Biochemist: What surface does this minibinder cover on our target, an ACT domain-containing protein from Sinosporangium? Here are the sequences.

Target: MGLLAVTVVGADRPEVIPEVSGVLAGADLDIREATMTRLGGYAVMVLLVSGDASAEEVRRRVAPLPGVVATVVGLGERLGGQDQGLGYVLSVHGPGRPGVLAALSAVLADAGGRITAFNAGRSGRSHALVADVCLPGHVDVARLMCRLTATGAGFGSEIAFRPARLEVM

Starting binder: RSESERLYEKFKRAAKKYGATFDEKAFLKQMKKAAKGYKKGNIEPFAELTDLVKYTKEGKKYKGLIQHLILQVVVAAADEL

Structure prediction before any mutation:
Amino acid sequence: MGLLAVTVVGADRPEVIPEVSGVLAGADLDIREATMTRLGGYAVMVLLVSGDASAEEVRRRVAPLPGVVATVVGLGERLGGQDQGLGYVLSVHGPGRPGVLAALSAVLADAGGRITAFNAGRSGRSHALVADVCLPGHVDVARLMCRLTATGAGFGSEIAFRPARLEVM
Amino acid sequence: RSESERLYEKFKRAAKKYGATFDEKAFLKQMKKAAKGYKKGNIEPFAELTDLVKYTKEGKKYKGLIQHLILQVVVAAADEL
């Protein structure tokens, strides 16, 4: 059995999910994890599925679905699943200049941190990004916060960095 | 009774457990500055607050945890202003 990643972008129609999930069910694929969202009038979804069907077979089955663009990628059997460390929320508010996410994520990565999820959006002239961050237990958080704040300021963006609600004891 | 007071007591217990020491009077004075600074987006007073904590050799590996707890106190205190 193999693990496949399926991505779908298509028009935001009510039929997209039943059509895609029906194809996967017809190929006897188990949906292990999935997420869907609507971006700019499109339905966008990612599914991790497992079963005996090859990536090529799944591509052939999704290709005729009307109005969607899909990709299918074979993955290893192991799902990454341990986010060990302390949780934080990073908030970024500003003009949304190009490169701000790349710069901030690089600062986090240099400290051994990870962004585990994020969302971003524009409202008028304002751009807001909210990210879930996981840091190792040995990180100098105060120094990291200083670096994040300085980096954001270079892009005209304000940074807030706070602990996630869930506590690790 | 307040959330910041509850979290401060939790921080003190963790500091004792993991080999982190500090002068409580100086720490509490700087905590007020850190909370006010945090509310305004100025994290320098928080960084100064964390510098008041000293670690044993064995305690250094817990610096991230201790600072996480300190930040919880600061954020709660800032929310209460």

Structural biologist: It covers a target helix bearing A142 and M145, the strands carrying Y88 and F161, and the adjoining loops. The structures and every change in binding are predictions, not measurements.

Biochemist: What happens with F to S at position 46 and Q to M at position 67?

Structural biologist: Predicted affinity falls sharply. In the binder's third helix, F46 rests against target A142 and M145, while Q67, in its fourth, hydrogen bonds to D140 and the backbone of V141 and A142. Serine lacks the ring and methionine the amide, so either could be responsible. The mutant cannot be placed reliably, and the starting design remains the current lead.

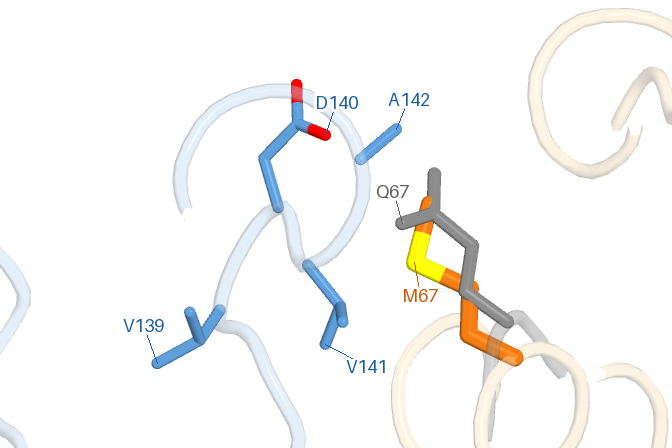
Q to M at position 67 beside target D140, V141 and A142, with the old side chain gray, the new one orange and target residues blue. Dashes in these pictures mark polar contacts in a single prediction; the text follows the consensus of the predictions, so the two can differ.

Biochemist: And G to L at position 64, L to S at position 65 and D to Q at position 79?

Structural biologist: A large predicted loss, so all three fourth-helix mutations are dropped. Binder G64 and L65 make backbone hydrogen bonds with target G137, L65 touches L86, and D79 grazes R162. Leucine may crowd the close approach that glycine permits, but the mutant's placement is too uncertain to tell.

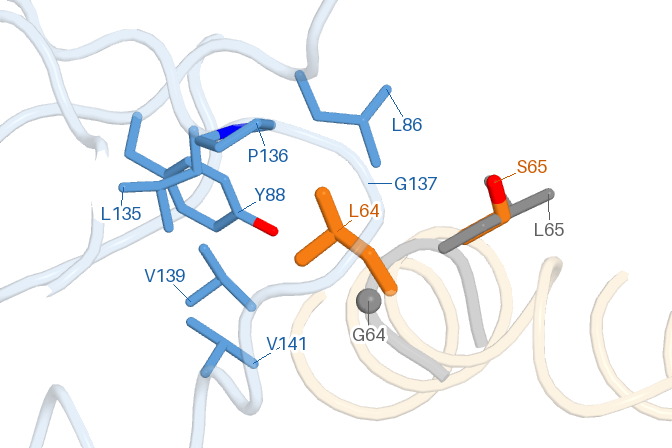
G to L at position 64 and L to S at position 65, near target L86 and G137.

Biochemist: What about A to V at position 47?

Structural biologist: The modelled interface improves, and this becomes the current lead. Alanine in the third helix hardly reaches target A142 and C146, whereas valine sits against A142. Its extra methyl groups probably fill spare room beside that small residue.

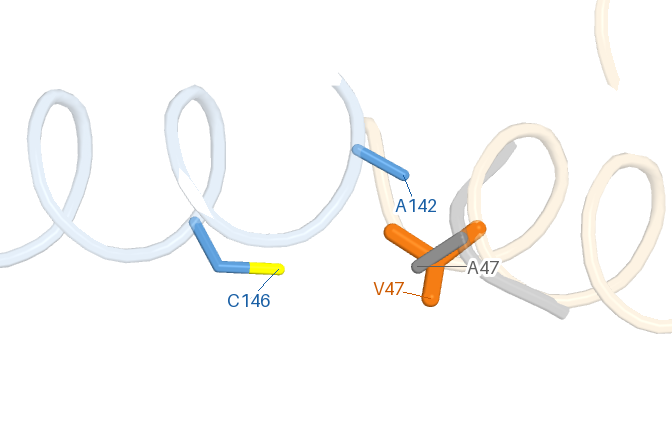
A to V at position 47, with target A142 and C146.

Biochemist: How do I to Y at position 43 and K to P at position 63 fare?

Structural biologist: Predicted affinity rises, and both join the current lead. In the third helix, isoleucine contacts target M145 and C146; tyrosine keeps M145 and hydrogen bonds to the backbone of I159 and F161. At the start of the fourth helix, where proline is generally comfortable, P63 trades lysine's salt bridge with D140 for contact with H138. Binder E44 and V47 gain packing, while L65, Q67 and D79 lose interactions. The tyrosine's bonds are a plausible cause, though the mutations arrive together.

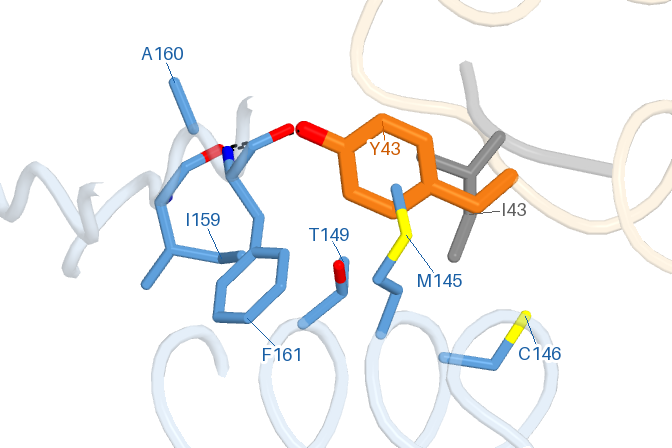
I to Y at position 43, among target M145, I159 and F161.

Biochemist: Take E to L at position 44, P to I at position 63 and H to S at position 68.

Structural biologist: That brings a predicted loss, and the current lead stands. Binder 44, in the third helix, slips from target C146, and 63 leaves H138, only brushing G137 and V139. In the fourth helix, H68 nestles among L86, Y88 and P163 and hydrogen bonds to Y88; serine scarcely reaches them. I suspect the missing ring, without being able to isolate it.

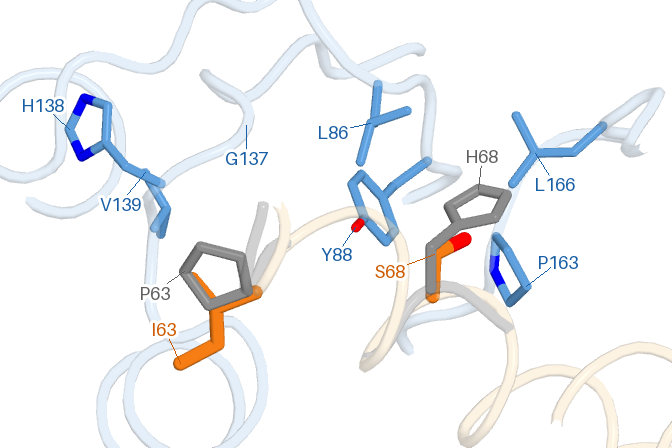
H to S at position 68 and P to I at position 63, near target L86, Y88, H138 and P163.

Biochemist: What comes of P to A at position 63 with L to Y at position 71?

Structural biologist: The modelled interface deteriorates badly, and neither is kept. Binder P63 lies against target H138, and L71, midway along the fourth helix, fits among Y88, M145, R162 and P163. Tyrosine may be too bulky there, but no dependable arrangement emerges to check that against.

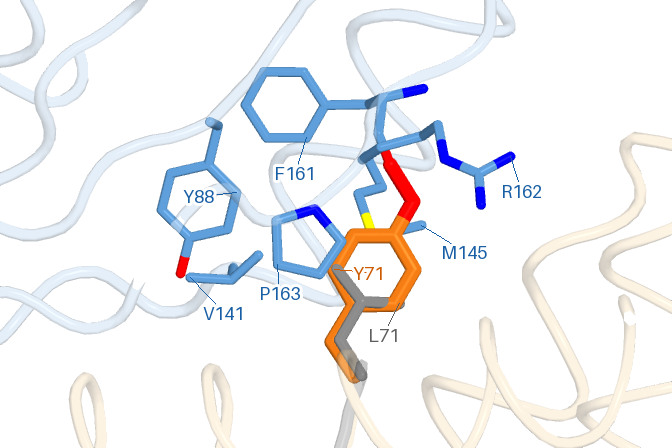
L to Y at position 71, surrounded by target Y88, M145, R162 and P163.

Biochemist: And E to D at position 44?

Structural biologist: Predicted affinity is essentially unchanged, so glutamate stays. The shorter acid keeps its charge but largely withdraws from target C146, suggesting that this contact contributes little.

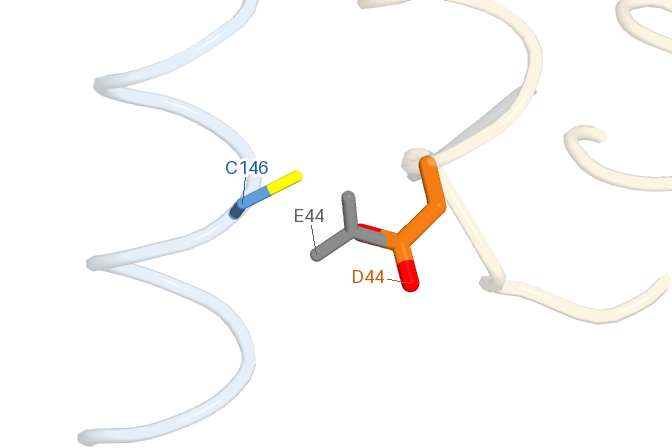
E to D at position 44, next to target C146.

Biochemist: What does P to L at position 63 do?

Structural biologist: The modelled interface is about as good as before, and proline remains. Leucine leans on target D140 in place of H138. Either neighbor in that loop seems acceptable, so proline itself looks inessential.

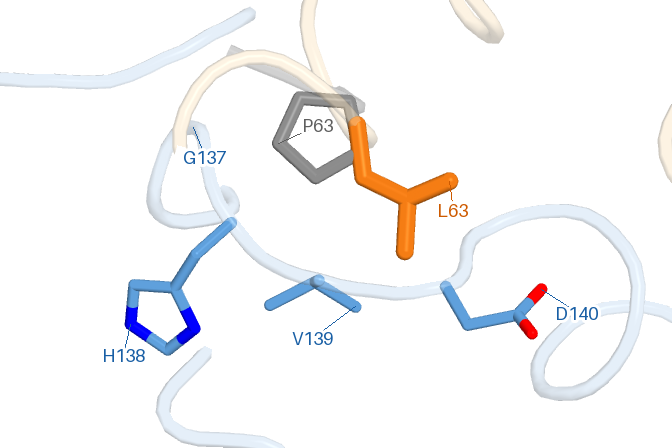
P to L at position 63, alongside target H138 and D140.

Biochemist: How about Y to I at position 38?

Structural biologist: Predicted affinity falls, so the tyrosine is retained. From the second helix, Y38 hydrogen bonds to the backbone of target F161. Isoleucine, shorter and without a hydroxyl, makes no lasting contact, and binder Y43 also loses its bond to I159. The tyrosines may support each other along this strand.

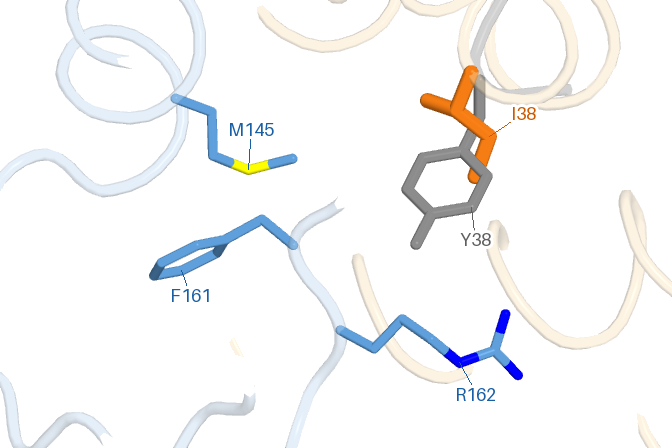
Y to I at position 38, near target M145, F161 and R162.

Biochemist: What of E to L at position 3, Y to K at position 18 and Y to F at position 62?

Structural biologist: Together they give a predicted gain and become the current lead. In the first helix, E3 has no stable partner, but leucine meets target L166; binder L7 now reaches L166 and V168, and R6 reaches V168. Position 18, in the same helix, stays clear of the target either way. In the loop before the fourth helix, Y62 skims G137, whereas phenylalanine settles against G137 and H138. Added nonpolar contact could explain the result, but no single mutation can take the credit.

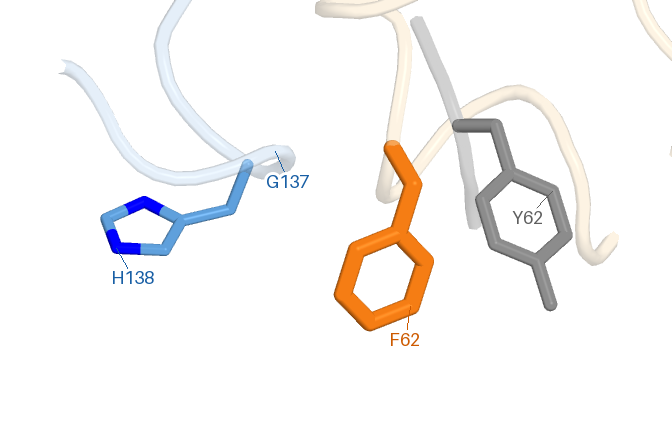
Y to F at position 62, with target G137 and H138.

Biochemist: What happens when L to Y at position 71 comes with Q to M at position 72?

Structural biologist: Predicted affinity falls steeply, and both are discarded. Binder Y71 keeps leucine's contacts and adds packing and a hydrogen bond with target F161. Next door, M72 keeps P163 and L166 and reaches E167, but loses glutamine's bond to the R165 backbone. Although binder V47, P63 and G64 gain contacts, Y38 loses its bond to F161, K10 its bond to E167, and L7 its hold on L166. Y71 may be displacing Y38. Both designs containing Y71 fare badly, though each carries another mutation.

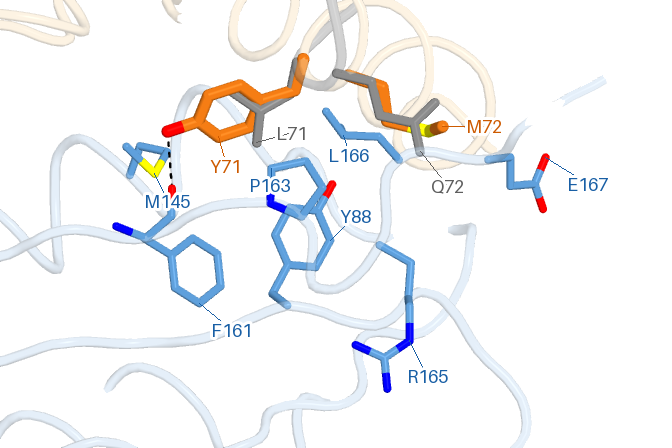
L to Y at position 71 and Q to M at position 72, near target Y88, F161, P163 and R165.

Biochemist: And D to N at position 79?

Structural biologist: There is no clear predicted gain or loss, so aspartate stays. In the current lead, D79, near the fourth helix's end, forms a salt bridge with target R162. Neutral asparagine only grazes L166, and binder L65 and V75 lose contact with L86 and R162, respectively. The bridge appears dispensable, perhaps because water competes for those charges.

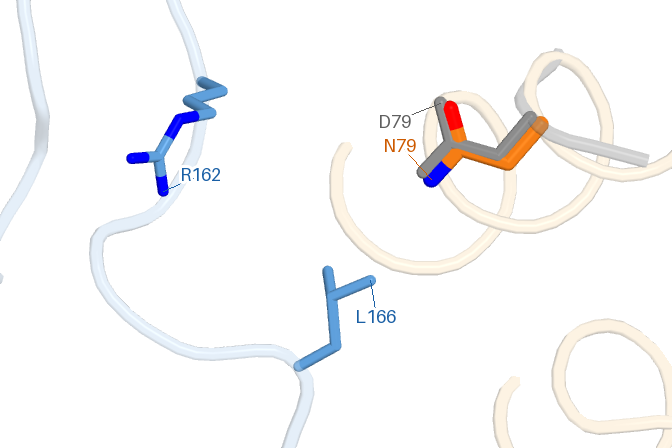
D to N at position 79, with target R162 and L166.

Biochemist: How do Y to R at position 43, D to S at position 51 and A to N at position 76 turn out?

Structural biologist: The predicted loss is large, leaving the current lead in place. Binder R43 keeps the bond to target I159 and engages T149, but gives up M145 and F161. S51, in the third helix, loses aspartate's salt bridge with R143, and N76, in the fourth, loses alanine's faint touch on L166. Binder Q67 gains V141, but the first helix loses packing on L166 and V168. With so much shifting, the blame cannot be divided.

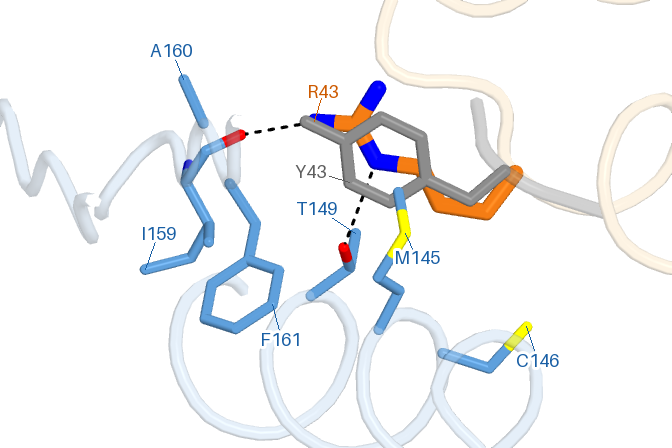
Y to R at position 43, near target M145, T149, I159 and F161.

Biochemist: What about Y to W at position 43?

Structural biologist: The modelled interface deteriorates, so tyrosine stays. Tryptophan covers target M145, C146 and A160 and hydrogen bonds to T149, but forfeits both backbone bonds to I159 and F161. Binder Y38 and E44 also lose packing. A hydroxyl placed at the strand seems worth more than a larger ring.

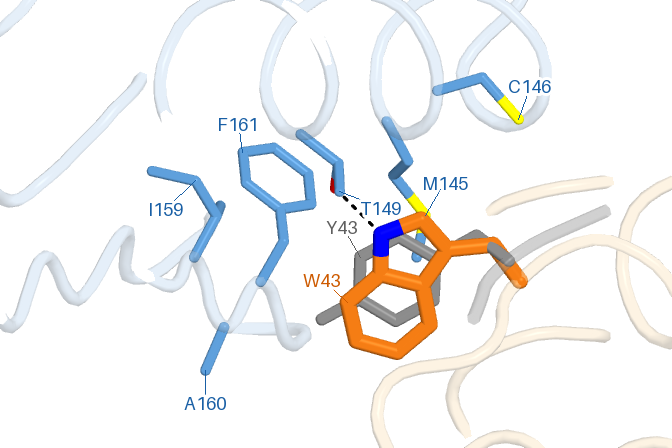
Y to W at position 43, among target M145, C146, T149 and A160.

Biochemist: And L to N at position 65?

Structural biologist: Predicted affinity holds about level, and leucine is kept. Leucine rests on target L86, while asparagine only brushes L86 and G137; binder G64 gains a backbone bond to V139. This tolerance for a polar residue hints that serine here was not the main trouble in the earlier design with L64.

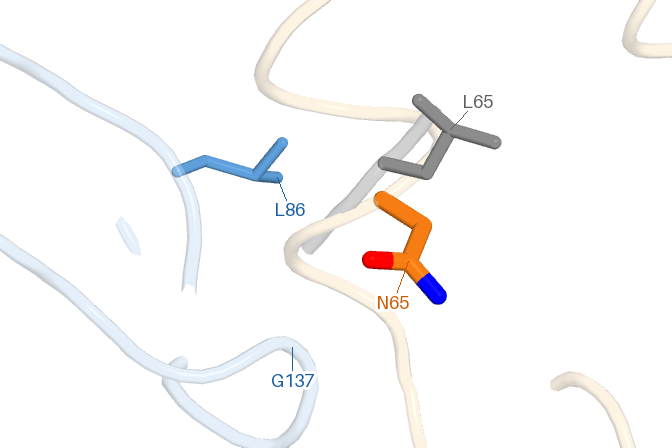
L to N at position 65, beside target L86 and G137.

Biochemist: Which design is best overall?

Structural biologist: The one carrying L3, K18, Y43, V47, F62 and P63. It has a confidently modelled interface and far higher predicted affinity than the start.

Best binder: RSLSERLYEKFKRAAKKKGATFDEKAFLKQMKKAAKGYKKGNYEPFVELTDLVKYTKEGKKFPGLIQHLILQVVVAAADEL

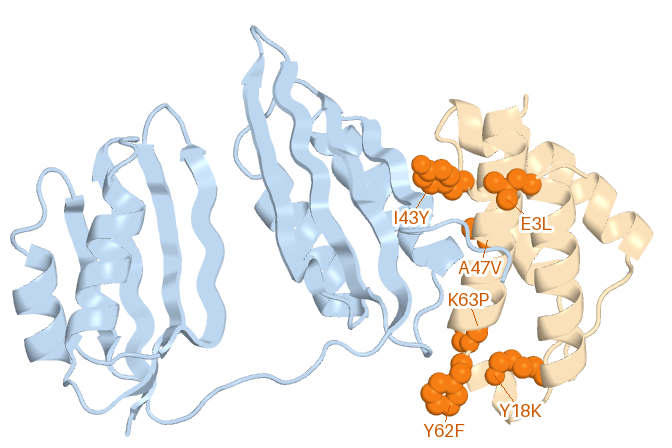
The final complex, with the target pale blue, the binder pale orange and side chains that differ from the start as orange spheres.

Biochemist: So what does this target want from a binder?

Structural biologist: The predictions favor tyrosines at binder 38 and 43, hydrogen bonding to the target backbone around F161, and valine at 47 against A142. Designs with several mutations suggest, less firmly, keeping an aromatic at 46, glycine at 64, glutamine at 67 and 72, histidine at 68 and leucine at 71, with nonpolar residues at 3 and 62 facing the target's loops. Positions 44, 63, 65 and 79 each tolerate a substitution. The predictions argue against isoleucine at 38, tryptophan at 43 and probably tyrosine at 71: extra contacts do not appear to repay lost hydrogen bonds to the target's strand.